# Reading a minibinder's interface with a YibL family protein

The surface our binder covers combines a short strand, the loop that follows it and parts of nearby helices, with hydrophobic side chains lying among several lysines. It belongs to a YibL family ribosome-associated protein from Limnobaculum, and the binder is a 93-residue miniprotein. All structures and binding outcomes here are computed, not measured.

Target sequence: MKQQAAEIKRLSDRLDALNRKEKEIITKGLDTDLSEIDAEKITLQSEIERLRQEKSQVLSVKAQKIQKMPFNRPITKAEQADMGALKKTVKGLEVVHPMTALGREMGLKEVTGYAKSKF

Starting binder: SSKAEQLAEKIAEIGEEKRGESDVEELVDDEGTTYYDTEIDADDDPDLEYDLLLTPQKDDKYQIMFFVNDIFRDSISNASEDEVLDFVEEVLN

In silico complex, binder last:
């Protein structure tokens, strides 16, 4: 995911540079052929969109897998302070924090535990 | 930058040394709480990511949570800066 985010940033920076170059050519009334700039912009836009879709699909698949677990509840602050103890007592506990990429994808407002058995 | 941000940068330095490319993101929730998430991409496995989520607490103490592929693994709370760094060294070892 981070590797994709870094690549998206790199491509976006290149796209911004092309936009600035295109604006300069137009603003100064230069008789420069823009077709190569337009082609590169289309390629960059397509690659950025592809990478964004891949990231969204990965997170959506993870979210769906966890959301299928039959039991969920917020994790208390006391439990958060010692989640090792909770994980030892709850087999297969998956905990998602709302500030992680997955937590934001799932729309969580609090630290939430998911499990296949009641806890 | 704040003490918490500086601590998060030290966490990223450990991540760079032990596992791979590491970057810090500042995150703010709806209640205004600031978190520092250090995302670490493992050099030896493109499908392996770590997160170390640092949350300032009272009295220059911190909570730090460790995630592997966005799923919680371990944490400590009410930790000093040194305790946070020791935790990070341990979980990334």
């Amino acid at each position: 995911m981070k590797q994709q985010a870094a690549e998206i940033k790199r491509l976006s920076d290149r796209l911004d540079a092309l936009n600035r170059k295109e604006k300069e050519i137009i603003t100064k009334g230069l008789d420069t052929d823009l077709s190569e700039i337009d082609a590169e912009k289309i390629t960059l836009q397509s690659e950025i969109e592809r990478l964004r879709q891949e990231k969204s699909q990965v997170l959506s698949v993870k979210a769906q897998k966890i959301q299928k677990m039959p039991f969920n509840r917020p994790i208390t602050k006391a439990e958060q302070a010692d989640m090792g103890a909770l994980k030892k007592t709850v087999k297969g506990l998956e905990v998602v924090h709302p500030m992680t990429a997955l937590g934001r994808e799932m729309g969580l407002k609090e630290v939430t535990g998911y499990a296949k058995s009641k806890f | 930058s704040s003490k918490a941000e500086q601590l998060a940068e030290k966490i990223a330095e450990i991540g760079e040394e032990k596992r791979g490319e590491s970057d810090v993101e500042e995150l703010v929730d709806d209640e205004g709480t600031t978190y520092y998430d250090t995302e670490i991409d493992a050099d030896d496995d493109p499908d392996l990511e770590y997160d170390l989520l640092l949350t300032p607490q009272k009295d220059d103490k911190y909570q730090i949570m460790f995630f592997v592929n966005d799923i919680f693994r371990d944490s400590i709370s009410n930790a000093s800066e040194d305790e946070v760094l020791d935790f990070v060294e341990e979980v990334l070892n």

At the outset, binder F72 pairs its backbone with target V95 and rests against target M83 and K87. Binder L27, Y35, L53, M65 and F67 gather around the target loop bearing H97, M99 and T100. Each round tests a substitution against the baseline, meaning the best design so far.

## Round 1: I40K

Is the effect of I40K on predicted affinity positive, negative, or null?

Prediction: Negative. Binder I40, on strand 2, only grazes target K2, yet with lysine here the binder cannot be placed reliably. Repulsion between the lysines or a less stable strand could be responsible. The starting design remains the baseline.

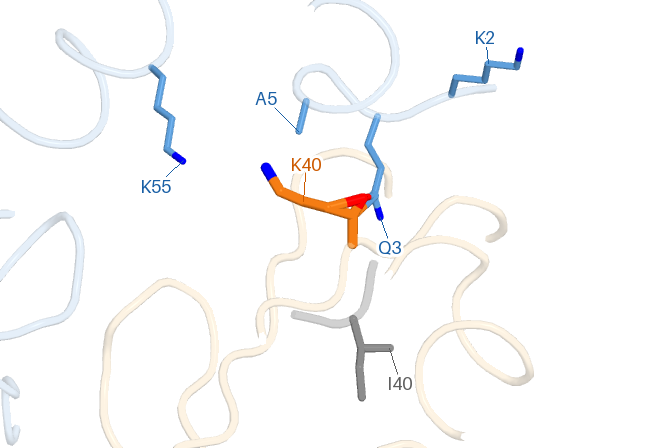
I40K near target K2, Q3, A5 and K55, with the old side chain gray, the new one orange and target residues blue. These views use one predicted model apiece and draw its polar contacts as dashes; some don't hold up in repeat predictions, and the text doesn't count them.

## Round 2: E21W

Is E21W predicted to be a gain-of-affinity substitution?

Prediction: No, computed affinity is essentially unchanged. The glutamate, in a binder loop, has no lasting contact with the target, whereas tryptophan reaches target K9. An aromatic ring can lie along a lysine's hydrocarbon stem, but this contact seems to add little, and E21 stays.

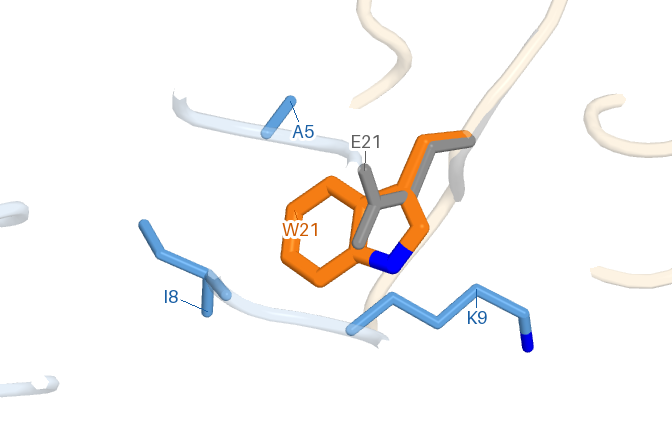
E21W near target A5, I8 and K9, with the old binder laid onto the new pose.

## Round 3: V28Y

Does V28Y reduce how well the modelled binder holds onto the target?

Prediction: No, the hold should be unaffected. Valine and tyrosine alike only brush target M99 from this spot on binder strand 1. The larger ring finds nothing new to engage, and it is not carried forward.

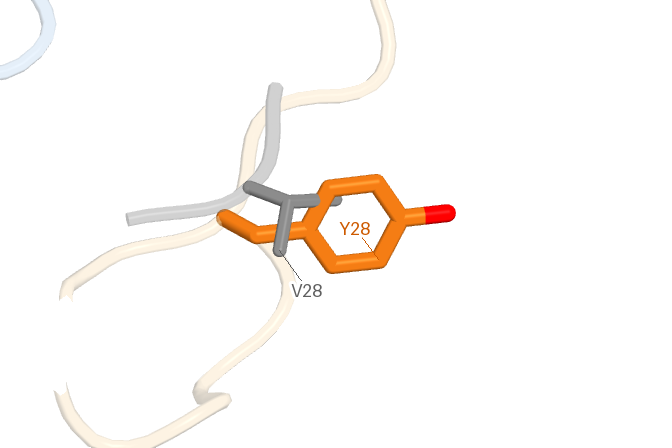
V28Y, with no target residue close enough to be drawn.

## Round 4: D23W

Might the D23W variant be expected to bind the target more poorly?

Prediction: No; binding should be similar. On binder strand 1, an aspartate with no regular partner gives way to a tryptophan that leans on target K2. Meanwhile, binder M65 loses contact with target M83. These changes may cancel, or both may be minor. The baseline stands.

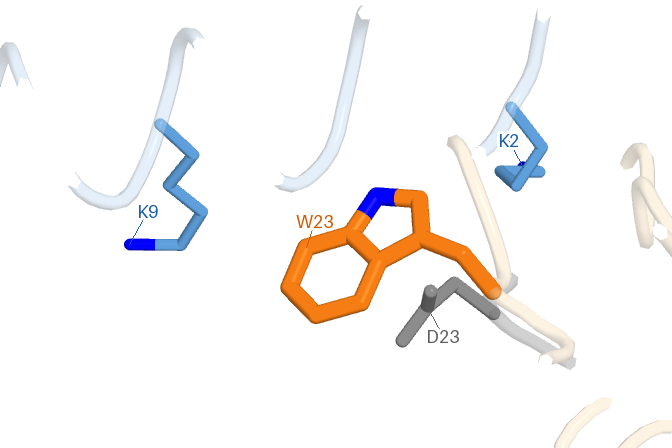
D23W with target K2 and K9.

## Round 5: L27Y

Is L27Y likely to strengthen predicted binding?

Prediction: No, it probably weakens it. Binder L27, on strand 1, sits against target M99, a natural pairing of nonpolar side chains. With tyrosine, the arrangement of the complex becomes uncertain. Its longer, rigid, polar-tipped side chain may fit poorly where leucine sits, and we keep L27.

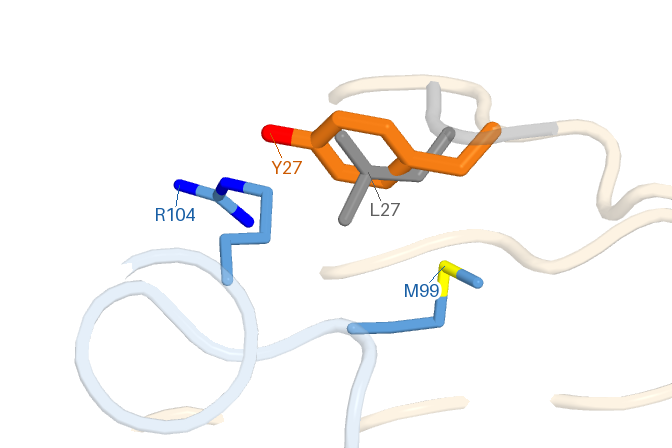
L27Y with target M99 and R104.

## Round 6: E49S

For the E49S variant, in which direction, if any, does predicted binding move?

Prediction: No clear change. Serine gives up the glutamate's faint contact from binder strand 3 to target M1 and K2. Elsewhere, binder D70 trades its hydrogen bond to the backbone of target L102 for a salt bridge with target K62. The exchange appears roughly even, and E49 is retained.

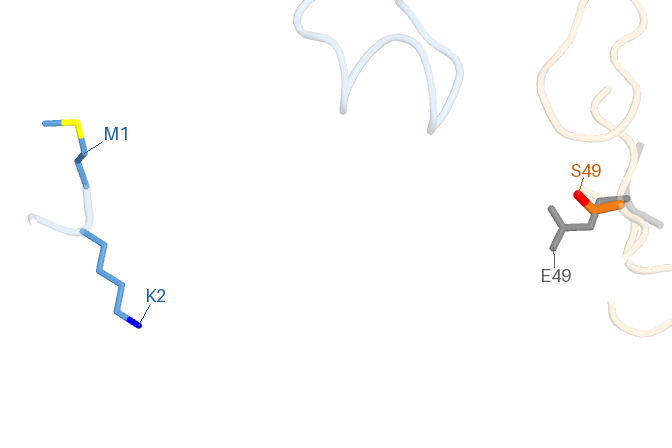
E49S with target M1 and K2.

## Round 7: E21D

Does E21D have a positive, negative, or null effect on computed affinity?

Prediction: Null. Aspartate keeps the charge on a shorter side chain, and neither acid engages the target consistently from this binder loop. Binder M65 again parts from target M83 without evident cost, which suggests that this contact is dispensable. The baseline is unchanged.

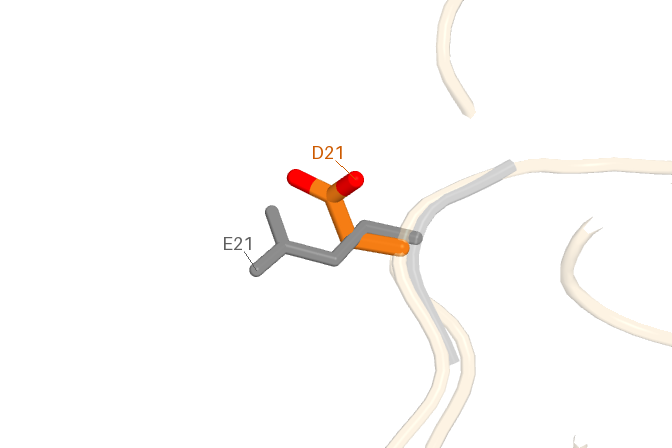
E21D, with no target residue near enough to appear.

## Round 8: E39W

Does E39W bring a gain in predicted affinity?

Prediction: No, it stays about level. Glutamate and tryptophan both lie against target K2 from binder strand 2, while the contact between binder M65 and target M83 drops away. Such different side chains faring alike suggests a tolerant position in this baseline. E39 stays.

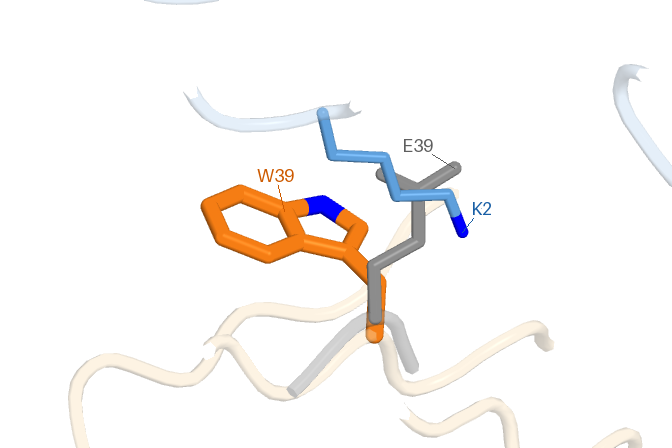
E39W with target K2.

## Round 9: L27I

May I ask whether L27I loosens the binder's modelled hold on the target?

Prediction: Yes, the hold is expected to weaken. Leucine nestles against target M99, but the isoleucine variant yields no trustworthy placement. The two residues match in size and are both hydrophobic, so shape is the likely issue: isoleucine branches closer to the backbone. L27 remains.

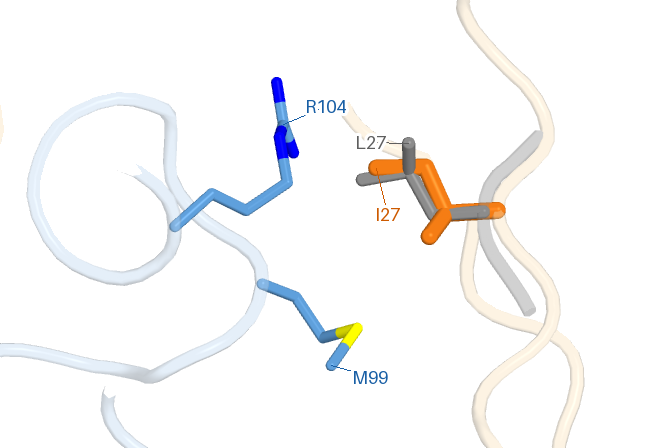
L27I with target M99 and R104.

## Round 10: R73N

Might we expect the R73N variant to bind more poorly?

Prediction: No; it should bind far better. Arginine on binder strand 5 only skims target K87, whereas N73 makes a backbone hydrogen bond to it. Removing a long, positive side chain beside a lysine plausibly lets the strand settle closer, next to the pairing of binder F72 with target V95. R73N enters the baseline.

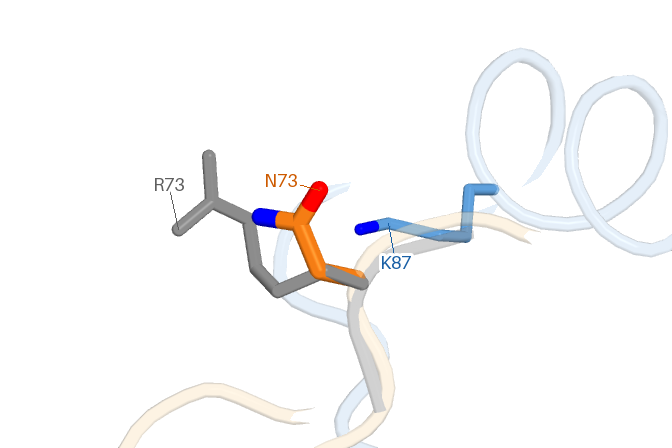
R73N with target K87.

## Round 11: D70T

Is D70T likely to strengthen computed binding?

Prediction: No, it probably weakens it. In this binder loop, aspartate touches target L102 and hydrogen-bonds to its backbone; threonine keeps only the touch. That bond also disappears in round 6 without penalty, so threonine's branched shape may be part of the trouble. The substitution is dropped.

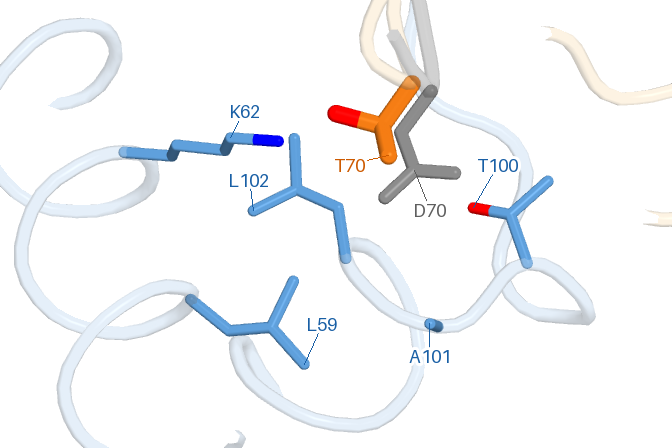
D70T with target L59, K62, T100, A101 and L102.

## Round 12: L27E

Which way, if at all, does L27E move predicted binding?

Prediction: Downward, and steeply. Where leucine offers a nonpolar surface to target M99, glutamate brings a charge, and no dependable bound arrangement emerges. The cost of burying a carboxylate against methionine is a reasonable explanation. The baseline keeps its leucine.

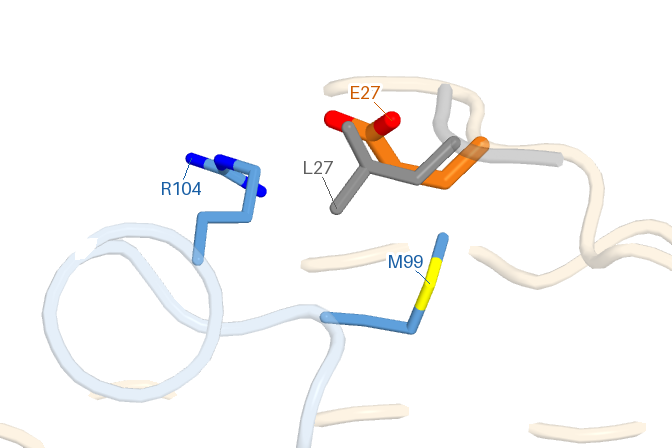
L27E with target M99 and R104.

## Round 13: I71V

Is the effect of I71V on modelled affinity positive, negative, or null?

Prediction: Strongly negative. From binder strand 5, isoleucine spans target I66 and E94. Valine, a carbon smaller, reaches only E94, and neighbouring binder D70 loses its hydrogen bond to the backbone of target L102. The hydrophobic reach to I66 seems to help seat this segment. I71 is kept.

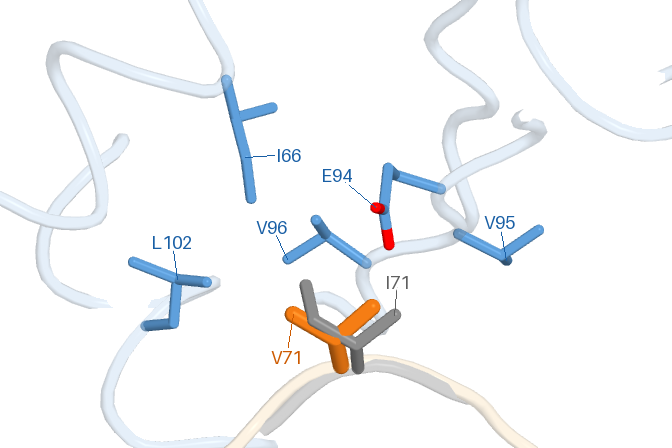
I71V with target I66, E94, V95, V96 and L102.

## Round 14: D41F

Should we expect D41F to be a gain-of-affinity substitution?

Prediction: Yes, computed affinity improves. In the current baseline, D41 on binder strand 2 has no persistent target contact. Phenylalanine settles against target K2 and A5, whose stem and methyl group can suit a nonpolar ring.

Binder E21 also gains packing and a salt bridge with target K9, and binder A42 gains a backbone hydrogen bond to target K2. The benefit may therefore extend beyond the ring itself. The baseline becomes R73N+D41F.

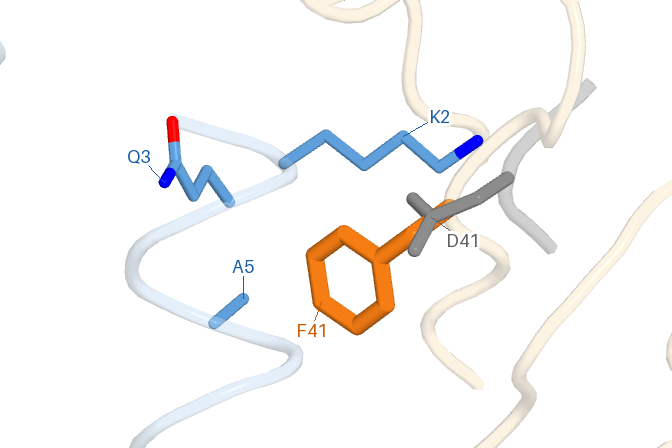
D41F with target K2, Q3 and A5.

## Round 15: E25K

Does E25K reduce the binder's predicted grip on the target?

Prediction: Yes, the grip should weaken. Glutamate on binder strand 1 lightly touches target R104, while lysine finds no stable partner. The salt bridge from binder D30 to target K109 disappears, as do backbone hydrogen bonds from binder A42 and D43 to target K2. A positive charge near the arginine may nudge the binder away. E25 stays.

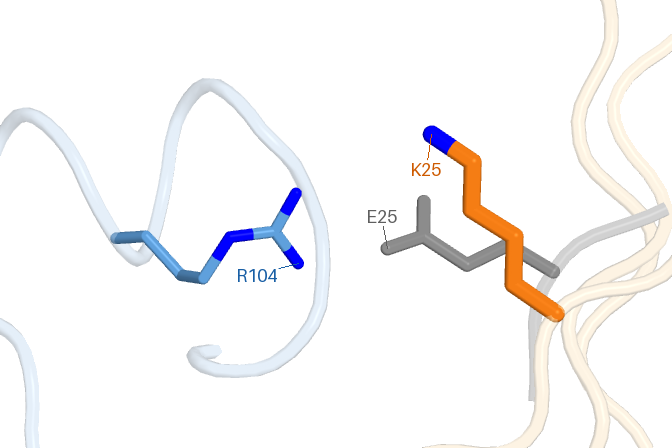
E25K with target R104.

## Round 16: D70G

Might the D70G variant be expected to bind less well?

Prediction: No; it should bind better. Binder D70 now forms a salt bridge with target K62 and rests on target L102, whereas glycine makes only glancing contact with target V95, V96 and L102. The binder, however, shifts. Its L27 meets target R104, and its D37 and E49 form salt bridges with target R104 and K62, respectively. In exchange, binder E21 lets go of target K9, and binder D30 loses its salt bridge with target K109.

Unlike threonine, glycine removes bulk and frees the backbone, which may be what permits the new seating. D70G is carried forward.

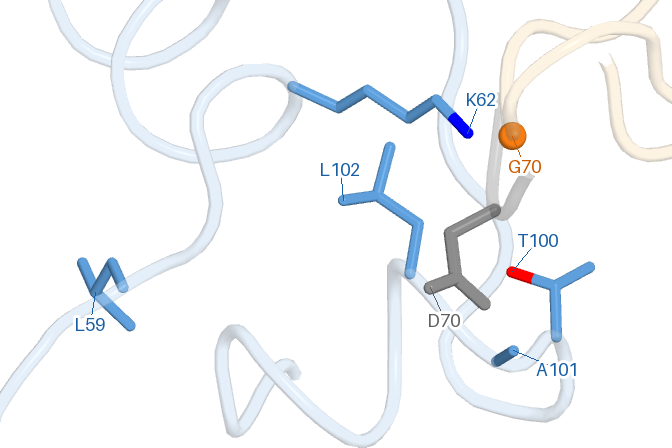
D70G with target L59, K62, T100, A101 and L102.

## The resulting design

The best design is R73N+D41F+D70G, which has a confidently modelled interface and is predicted to bind far better than the start.

Final binder: SSKAEQLAEKIAEIGEEKRGESDVEELVDDEGTTYYDTEIFADDDPDLEYDLLLTPQKDDKYQIMFFVNGIFNDSISNASEDEVLDFVEEVLN

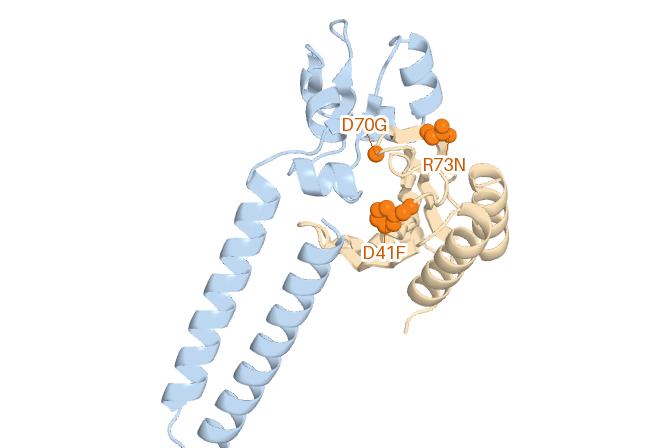
The whole final complex, with the target pale blue, the binder pale orange and side chains that differ from the start as orange spheres.

## What does this target want from a binder?

The predictions favor closely fitted hydrophobic side chains: leucine at binder position 27, against target M99, and isoleucine at 71, beside target E94. Binder Y35, L53, M65 and F67 cover the target's H97 loop, and binder F72 pairs with target V95, although no substitution tests these positions.

Around that core, they favor asparagine at binder position 73, beside target K87, and glycine in the loop at 70. Phenylalanine at 41 helps when introduced, but it is not among the final interface contacts, so its continuing role is uncertain. Acids face the target's positive charges: binder E25, D37 and E39 pair with target R104, and binder E49 with target K62.

The predictions argue against lysine at binder positions 25 and 40, threonine at 70, valine at 71, and tyrosine, isoleucine or glutamate at 27. Tryptophan at 21, 23 or 39 touches a target lysine with no predicted gain, so shape and charge that suit the local surface appear to matter more than added bulk.